# Mutating a nanobody against an ACT domain-containing protein

Target, an ACT domain-containing protein from Acidobacteriota: MAVTKQLSIMLENRGGAFALLCSKFAEKAINILGLMVPDQTGVAPVRLVVSSHEAAKKTLDDLNLKFSEEDVLLVQLSDRPGALGKLTRKLADRDIDLKYAYGTILKGAGRATVVLAVSDIEGAEKIAR

Starting nanobody, numbered sequentially along the chain: QVQLVESGGGLVQAGGSLRLSCAASGSDFSALAMGWYRQAPGKERELVAAIIRGGGAVYADSVKGRFTISRDNAKNTVYLQMNSLKPEDTAVYYCNFLVNVDERGIGGWRFYWGKGTPVTVSS

A model of the two together, with the target as the first chain:
């Protein structure tokens, strides 16, 4: 579990724009550690946590894509039912707002990688351990 | 581990057609994005086309209208239909996949590359 940087990117051309971004990350060997793609492009951003944050920012600049940055938590959770619910309850008990969470469950691994955006990153880091 | 194998390359005359395919083997996985790149001698590797799981695709300007990318999610295979081939399409063609994997306890999306398949378009 670690505090890391997230990129939020407003994409105008749904699948095409996202496919292009993925292709540019491939060219630069930038891996995606966390990914959220919204149902409505142009209304909500695509959210990314990547292996090379500065290289990703340069890539976005080269593509003339506007983005914002935010500190988030990258957390490994058991993929058992209720694992995320237990963590979010601990946050709520300490008056830490969960702005959003997203992640993936890897088949066969027994774990999920989850990105958490919270109101108190330092307080949440201590709990998510 | 994911291994990608390209096929369908070869020698073709200008104006001809080829169909490239790239199949993934290894662990059970699902690819979010698949793509084709090419590298001509003395040049940098460049994007040809890419496609995401939902079907959205992008093409290099030099191949728009001539090349079509498609994917078969059940077979974890990407295709590139190349029509109206020109001598400037001569290159080694590489596929890549963006795959969700767990490596060394860290989950994430990783890009995997094929070894390449040569395409030569004679004038």
């Amino acid at each position: 579990m670690a505090v890391t940087k997230q990129l939020s990117i407003m994409l105008e051309n749904r699948g095409g724009a996202f496919a292009l971004l993925c292709s540019k990350f491939a060219e630069k060997a930038i891996n995606i550690l966390g990914l959220m793609v919204p149902d409505q492009t142009g209304v909500a951003p695509v959210r990314l946590v990547v292996s090379s944050h500065e290289a990703a920012k340069k890539t976005l600049d080269d593509l003339n894509l506007k983005f914002s940055e935010e500190d988030v938590l990258l957390v490994q959770l058991s993929d058992r039912p209720g694992a995320l619910g237990k963590l979010t309850r601990k946050l709520a008990d300490r008056d830490i707002d969960l702005k959003y969470a997203y992640g993936t469950i890897l088949k066969g691994a027994g774990r999920a990688t989850v990105v958490l955006a919270v109101s108190d990153i330092e307080g949440a880091e201590k709990i998510a351990r | 581990q994911v291994q990608l194998v390209e096929s369908g390359g070869g020698l073709v005359q200008a104006g001809g057609s080829l169909r490239l395919s790239c199949a993934a083997s290894g662990s059970d996985f699902s690819a979010l994005a698949m793509g084709w790149y090419r590298q001509a001698p003395g040049k940098e590797r460049e994007l040809v086309a890419a496609i995401i799981r939902g079907g959205g695709a992008v093409y290099a300007d030099s191949v728009k209208g001539r090349f079509t990318i498609s994917r078969d999610n059940a077979k974890n295979t990407v295709y590139l239909q190349m029509n109206s081939l020109k001598p400037e399409d001569t290159a080694v063609y590489y596929c890549n996949f963006l795959v969700n994997v767990d490596e060394r306890g860290i989950g994430g999306w990783r890009f995997y590359w094929g070894k390449g398949t040569p395409v030569t378009v004679s004038s």

All structures and binding effects described here were computed rather than measured.

## Trial 1: N100L and W109N

This pair underperformed the starting design, the initial baseline, in silico. In CDR3, N100 had hydrogen-bonded to target T104, while W109 had packed against target I32 and L35. Leucine lacks a polar side chain and asparagine offers little nonpolar surface, but the variant could not be placed reliably, leaving the cause uncertain.

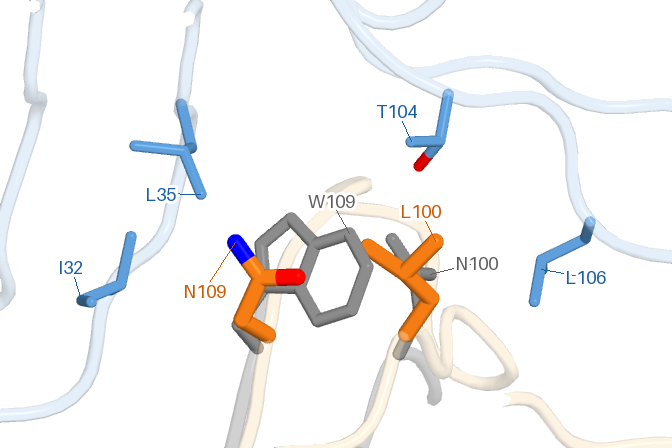
W109N and N100L near target I32, L35, T104 and L106, with old side chains gray, new ones orange and target residues blue. Dashes in these pictures mark polar contacts in a single prediction; a bond that most other predictions lack is treated as absent in the text.

## Trial 2: L32Y and R110G

The variant was expected to be a weaker binder. L32 in CDR1 had rested against target F18, and R110 in CDR3 had grazed target N31. Tyrosine adds bulk and glycine loosens a loop, but no dependable model of the complex emerged to implicate either.

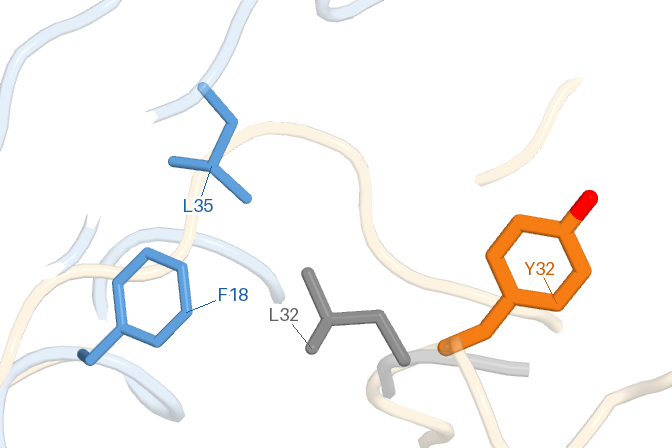
L32Y beside target F18 and L35, with the variant superimposed on the baseline pose.

## Trial 3: A57N and F111Y

These mutations were computed to be unfavorable. A57 in CDR2 had lain at the interface's edge, whereas F111 in CDR3 had packed against target helix residues C22, F25 and A26. A hydroxyl might suit that nonpolar patch poorly, although the variant's binding position was too uncertain to tell.

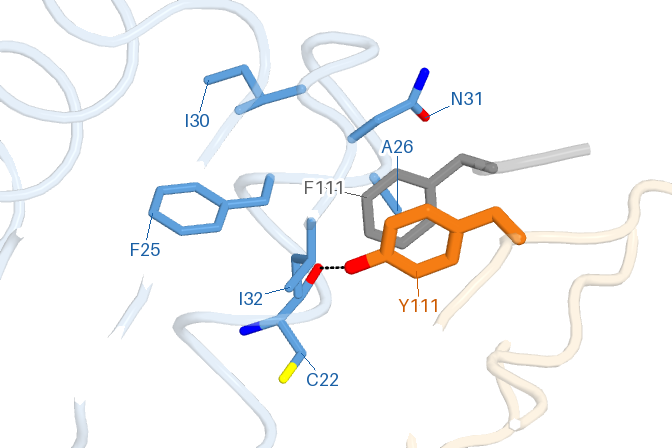
F111Y near target C22, F25, A26, I30, N31 and I32.

## Trial 4: A57K and N100G

Predicted binding was essentially unchanged, and the starting design remained the baseline. K57, like the alanine, only skimmed the target helix. G100 gave up the hydrogen bond to target T104 and most of its contact with target L106, suggesting that the asparagine was dispensable here unless the lysine compensated.

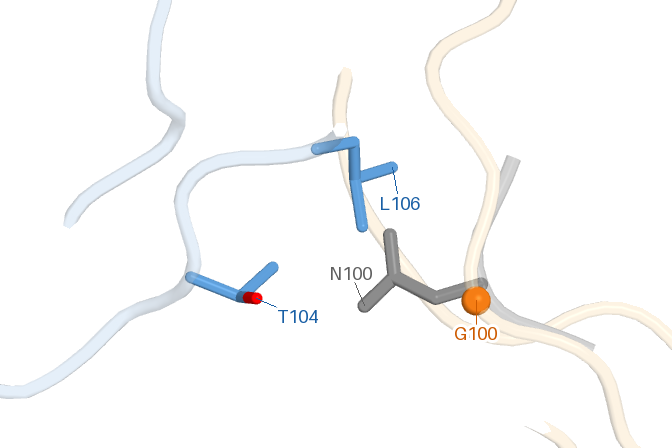
N100G beside target T104 and L106.

## Trial 5: A33F

With this single mutation, the nanobody was expected to be a much stronger binder, and it became the baseline. Alanine at this CDR1 position had reached only target C22, whereas phenylalanine covered A19, C22 and S23. These residues span one turn of the target helix, and their short side chains probably left room for a broad ring to lie against it.

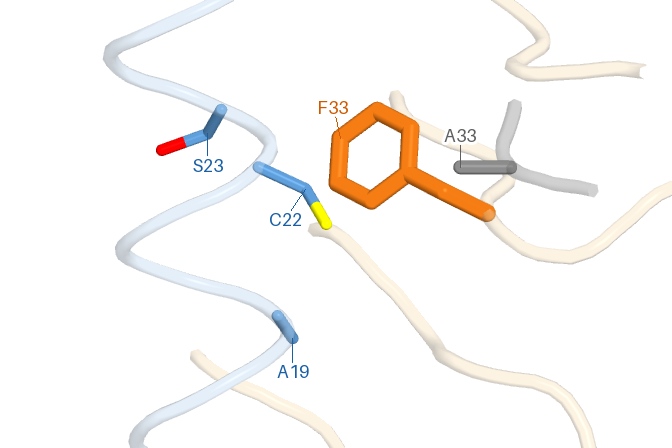
A33F against target A19, C22 and S23.

## Trial 6: G56F and G108Y

The double mutant underperformed in silico and was set aside. Both glycines had made only glancing contacts. F56 in CDR2 now packed against target G15, Y108 in CDR3 met target N31 and L33, and binder V58 gained contact with target G16. The added packing did not explain the loss; perhaps one loop needed glycine's conformational freedom.

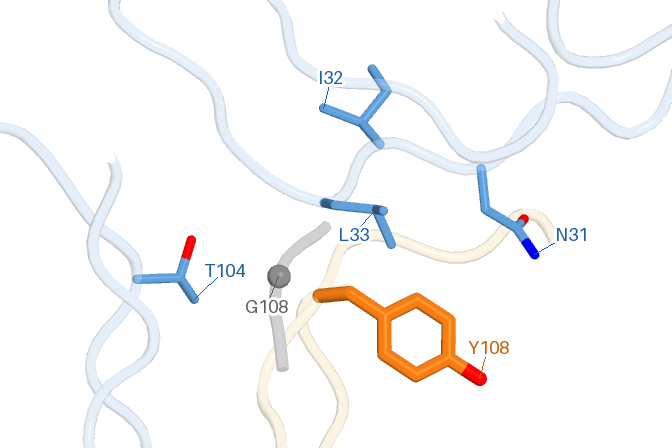
G108Y near target N31, I32, L33 and T104.

## Trial 7: I52V and A57T

Together, these CDR2 mutations were computed to be favorable and entered the baseline. V52 kept the isoleucine's packing against target F18 and A19 but no longer pressed on G15, while T57 remained peripheral. The shorter valine may have fitted the helix more comfortably, though neither mutation was tested alone.

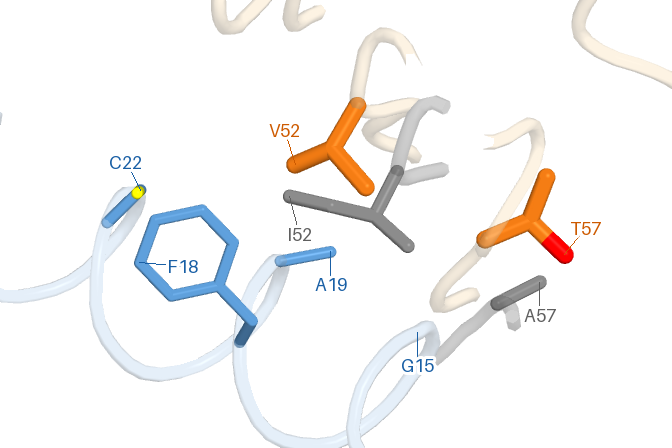
I52V and A57T near target G15, F18, A19 and C22.

## Trial 8: V58I and G107R

A weaker binder was expected from this pair, which was dropped. I58 in CDR2 touched target A19 and L20, just as valine had. R107 in CDR3 preserved the backbone hydrogen bond to target T113 and added packing against target T104 and L106, while binder D102 lost contact with that leucine. Placing a charge against this partly nonpolar surface may have been costly.

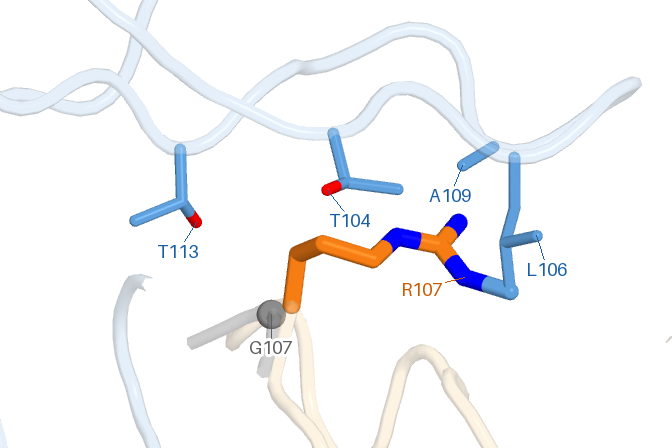
G107R near target T104, L106, A109 and T113.

## Trial 9: G107P and R110E

The variant performed about as well as the baseline in silico and was not adopted. P107 retained the backbone bond to target T113 and added contact with target A112. E110 packed against target N31 as arginine did in the baseline, suggesting that this contact did not depend on charge.

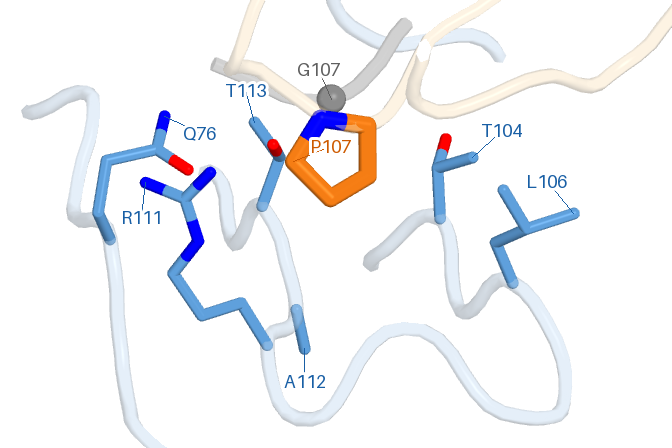
G107P near target Q76, T104, L106, R111, A112 and T113.

## Trial 10: D102L and G107L

These two CDR3 leucines outperformed the baseline in silico and were carried forward. L107 kept the backbone bond to target T113 and packed against target T104, I105 and L106. Position 102 lost its charge and shifted its contact from target L106 to A109. Nonpolar side chains plausibly suited this hydrophobic target loop, although the pair's contributions could not be separated here.

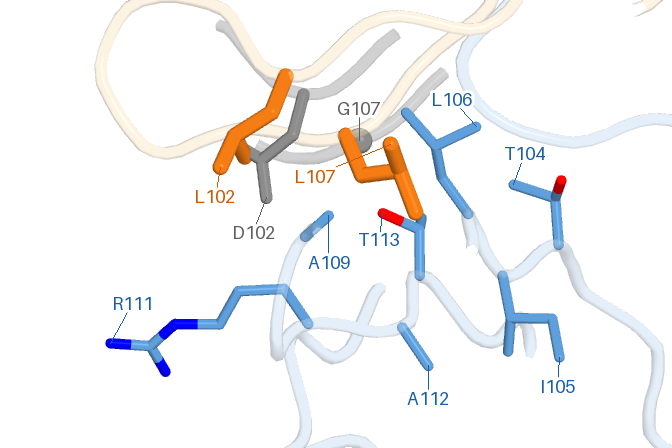
G107L and D102L around target T104, I105, L106, A109 and T113.

## Trial 11: I106F and W109F

This CDR3 pair was computed to be roughly neutral, so the baseline stood. Binder I106 had only brushed the target, whereas F106 packed against target L33, L74, Q76 and T113. F109 preserved both the packing and the backbone-to-backbone hydrogen bond with target I32. The smaller ring appeared adequate, unless the new contacts at 106 masked a cost.

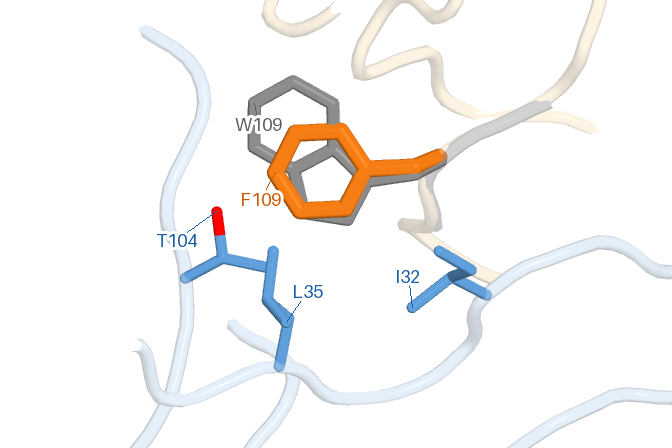
W109F near target I32, L35 and T104.

## Trial 12: L107I and F111I

The mutations were computed to be unfavorable and were discarded. I107 kept the leucine's contacts and added target R111. Binder I111 retained a backbone bond to target N31 and packing against target A26, but lost the ring's contacts with C22, F25 and I30. Framework W113 also lost target A26. Reduced helix coverage was the likelier cause, despite a new hydrogen bond from binder Y37 to target E27 and packing of binder L98 against target I32.

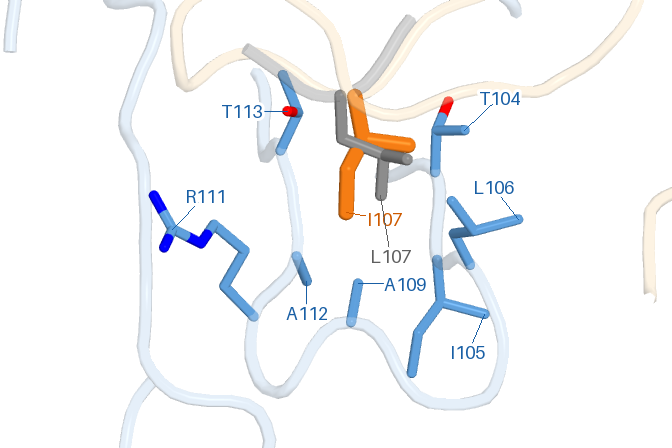
L107I near target T104, I105, L106, R111 and T113.

## Trial 13: D28S and G56Y

Neither a stronger nor a weaker binder was expected, and the baseline was kept. D28 in CDR1 had formed a salt bridge with target K107 in the starting design, but by now it only grazed the target, as did serine. Y56 reached target N13 and R14 without evident benefit, suggesting that these outlying contacts mattered little.

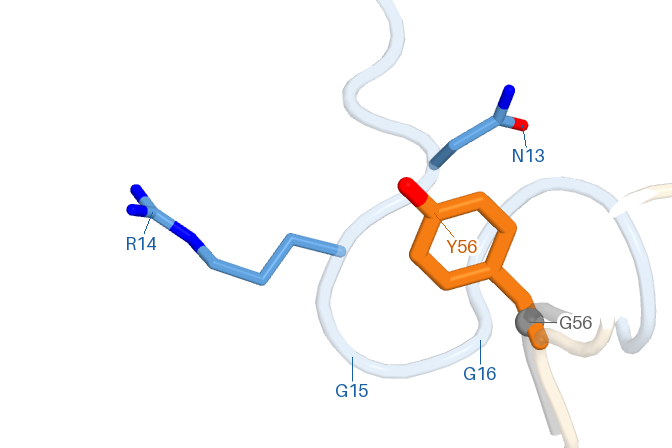
G56Y near target N13, R14, G15 and G16.

## Trial 14: N96Y and W109Y

This variant underperformed by a wide margin in silico and was rejected. Y109 maintained the backbone bond to target I32 and packed against target I32 and L35. At the base of CDR3, Y96 pressed against target A26, which asparagine had scarcely reached, while binder W113 lost that contact. Crowding there was plausible, but a cost from the hydroxyl at 109 could not be excluded.

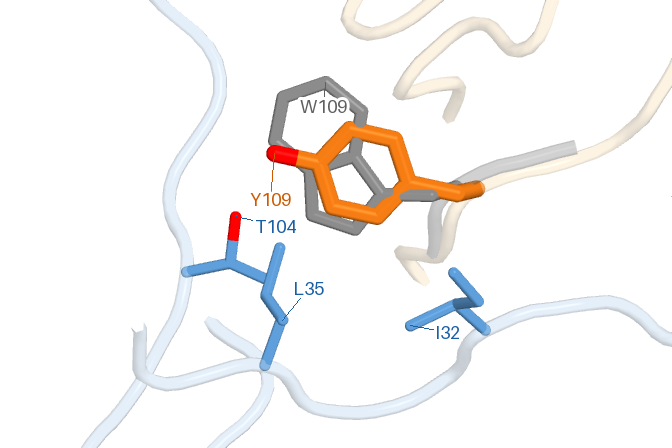
W109Y near target I32, L35 and T104.

## Trial 15: F33A and R110K

The result was expected to be a far weaker binder and was not retained. A33 touched only target C22, surrendering A19 and S23. K110 kept the contact with target N31, and binder W109 gained one with target T104. Because A33F alone had brought a large predicted gain, losing the ring probably explained most of the decline.

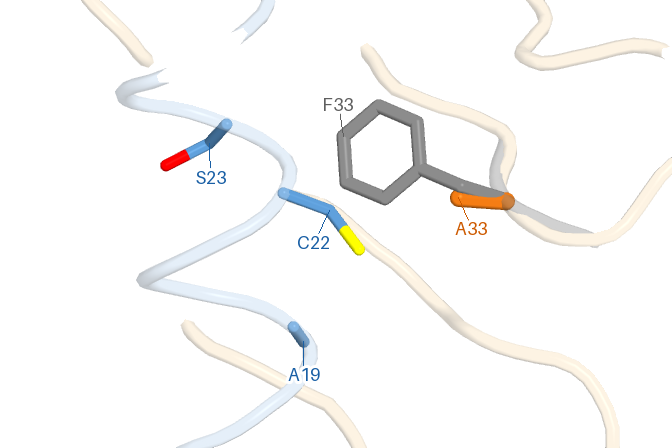
F33A beside target A19, C22 and S23.

## Trial 16: L107G

Restoring glycine was computed to be unfavorable, so leucine stayed. The backbone bond to target T113 survived, but this position's packing against target T104, I105 and L106 disappeared, as did the hydrogen bond from binder N100 to the target I105 backbone. Binder N100 and L102 moved against target L106, apparently without making up the loss. This single mutation showed that L107 contributed to predicted binding in its own right.

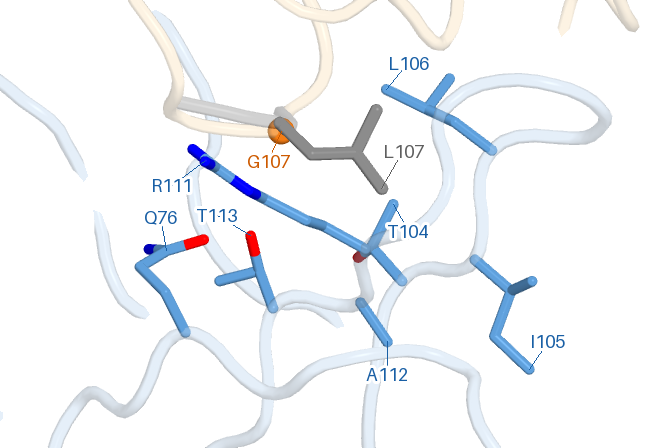
L107G near target T104, I105, L106 and T113.

## Trial 17: F33L and L107P

In silico, this combination greatly underperformed the baseline, which was kept. Binder L33 reached target A19 and C22 but not S23. P107 held on to target T104 and T113 but traded I105 and L106 for R111 and A112. Binder F111 also lost its backbone bond to target N31. Either mutation could have been costly, and new packing by binder N100, L102 and I106 did not appear to compensate.

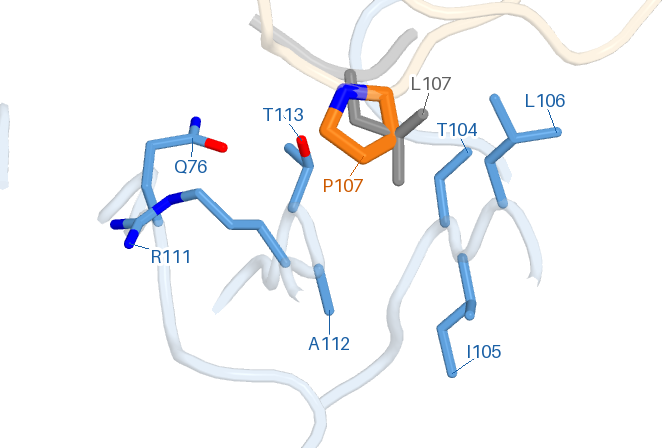
L107P near target T104, I105, L106, R111, A112 and T113.

## Trial 18: F33L and I106R

The pair was computed to be strongly unfavorable and was discarded. Binder L33 again missed target S23, while R106 only brushed target Q76. Binder F111 lost its packing against target I30 and its backbone bond to target N31, although binder W109 gained target T104. Two large losses sharing F33L suggested that leucine could not replace the ring, though it was never tested alone.

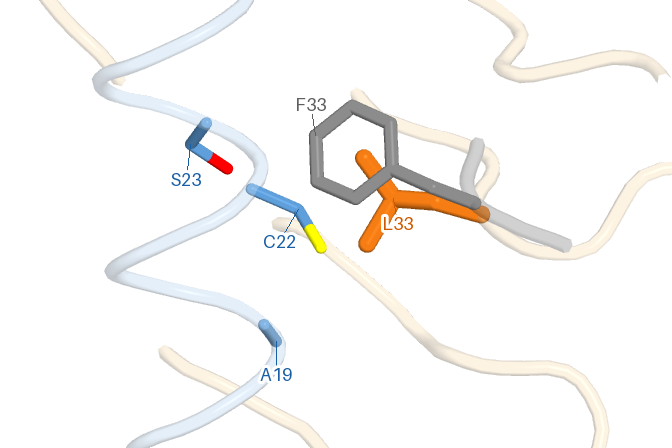
F33L beside target A19, C22 and S23.

## The resulting design

The best design came from trial 10 and carried A33F, I52V, A57T, D102L and G107L. It was expected to be a much stronger binder than the starting nanobody, and its interface was modelled with confidence.

Final sequence: QVQLVESGGGLVQAGGSLRLSCAASGSDFSALFMGWYRQAPGKERELVAAIVRGGGTVYADSVKGRFTISRDNAKNTVYLQMNSLKPEDTAVYYCNFLVNVLERGILGWRFYWGKGTPVTVSS

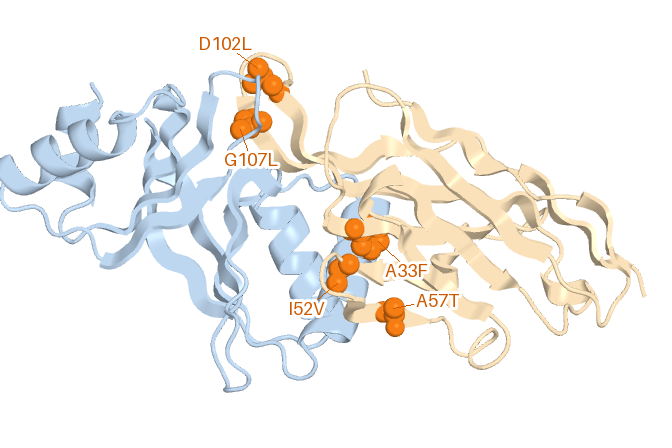
The whole final complex, with the target pale blue, the binder pale orange and side chains that differ from the start as orange spheres.

## What this target wants from a binder

The predictions favored broad nonpolar coverage of the target helix from F18 to A26. The clearest preference was for phenylalanine at binder position 33, lying across target A19, C22 and S23. Binder F111 covered target C22, F25, A26 and I30, and it was present in every baseline. Around these rings, binder L32, V52 and V58 supplied aliphatic packing, supported by framework Y37, L47 and W113.

At the target's T104–L106 segment, the predictions favored leucine at binder position 107, with the neighboring L102 contributing less certainly. CDR3 was also held by backbone hydrogen bonds from binder positions 107, 109 and 111 to target T113, I32 and N31, respectively. Position 109 kept its bond with each aromatic side chain tried.

The predictions argued most clearly against removing the side chain at 107 or shrinking the one at 33. More tentatively, since the evidence came from paired mutations, they disfavored replacing F111, placing arginine at 107 or adding bulk at 96 or 108. Extra contacts at positions 56 and 106 brought no evident gain, so filling the two main hydrophobic patches appeared more useful than extending the rim of the interface.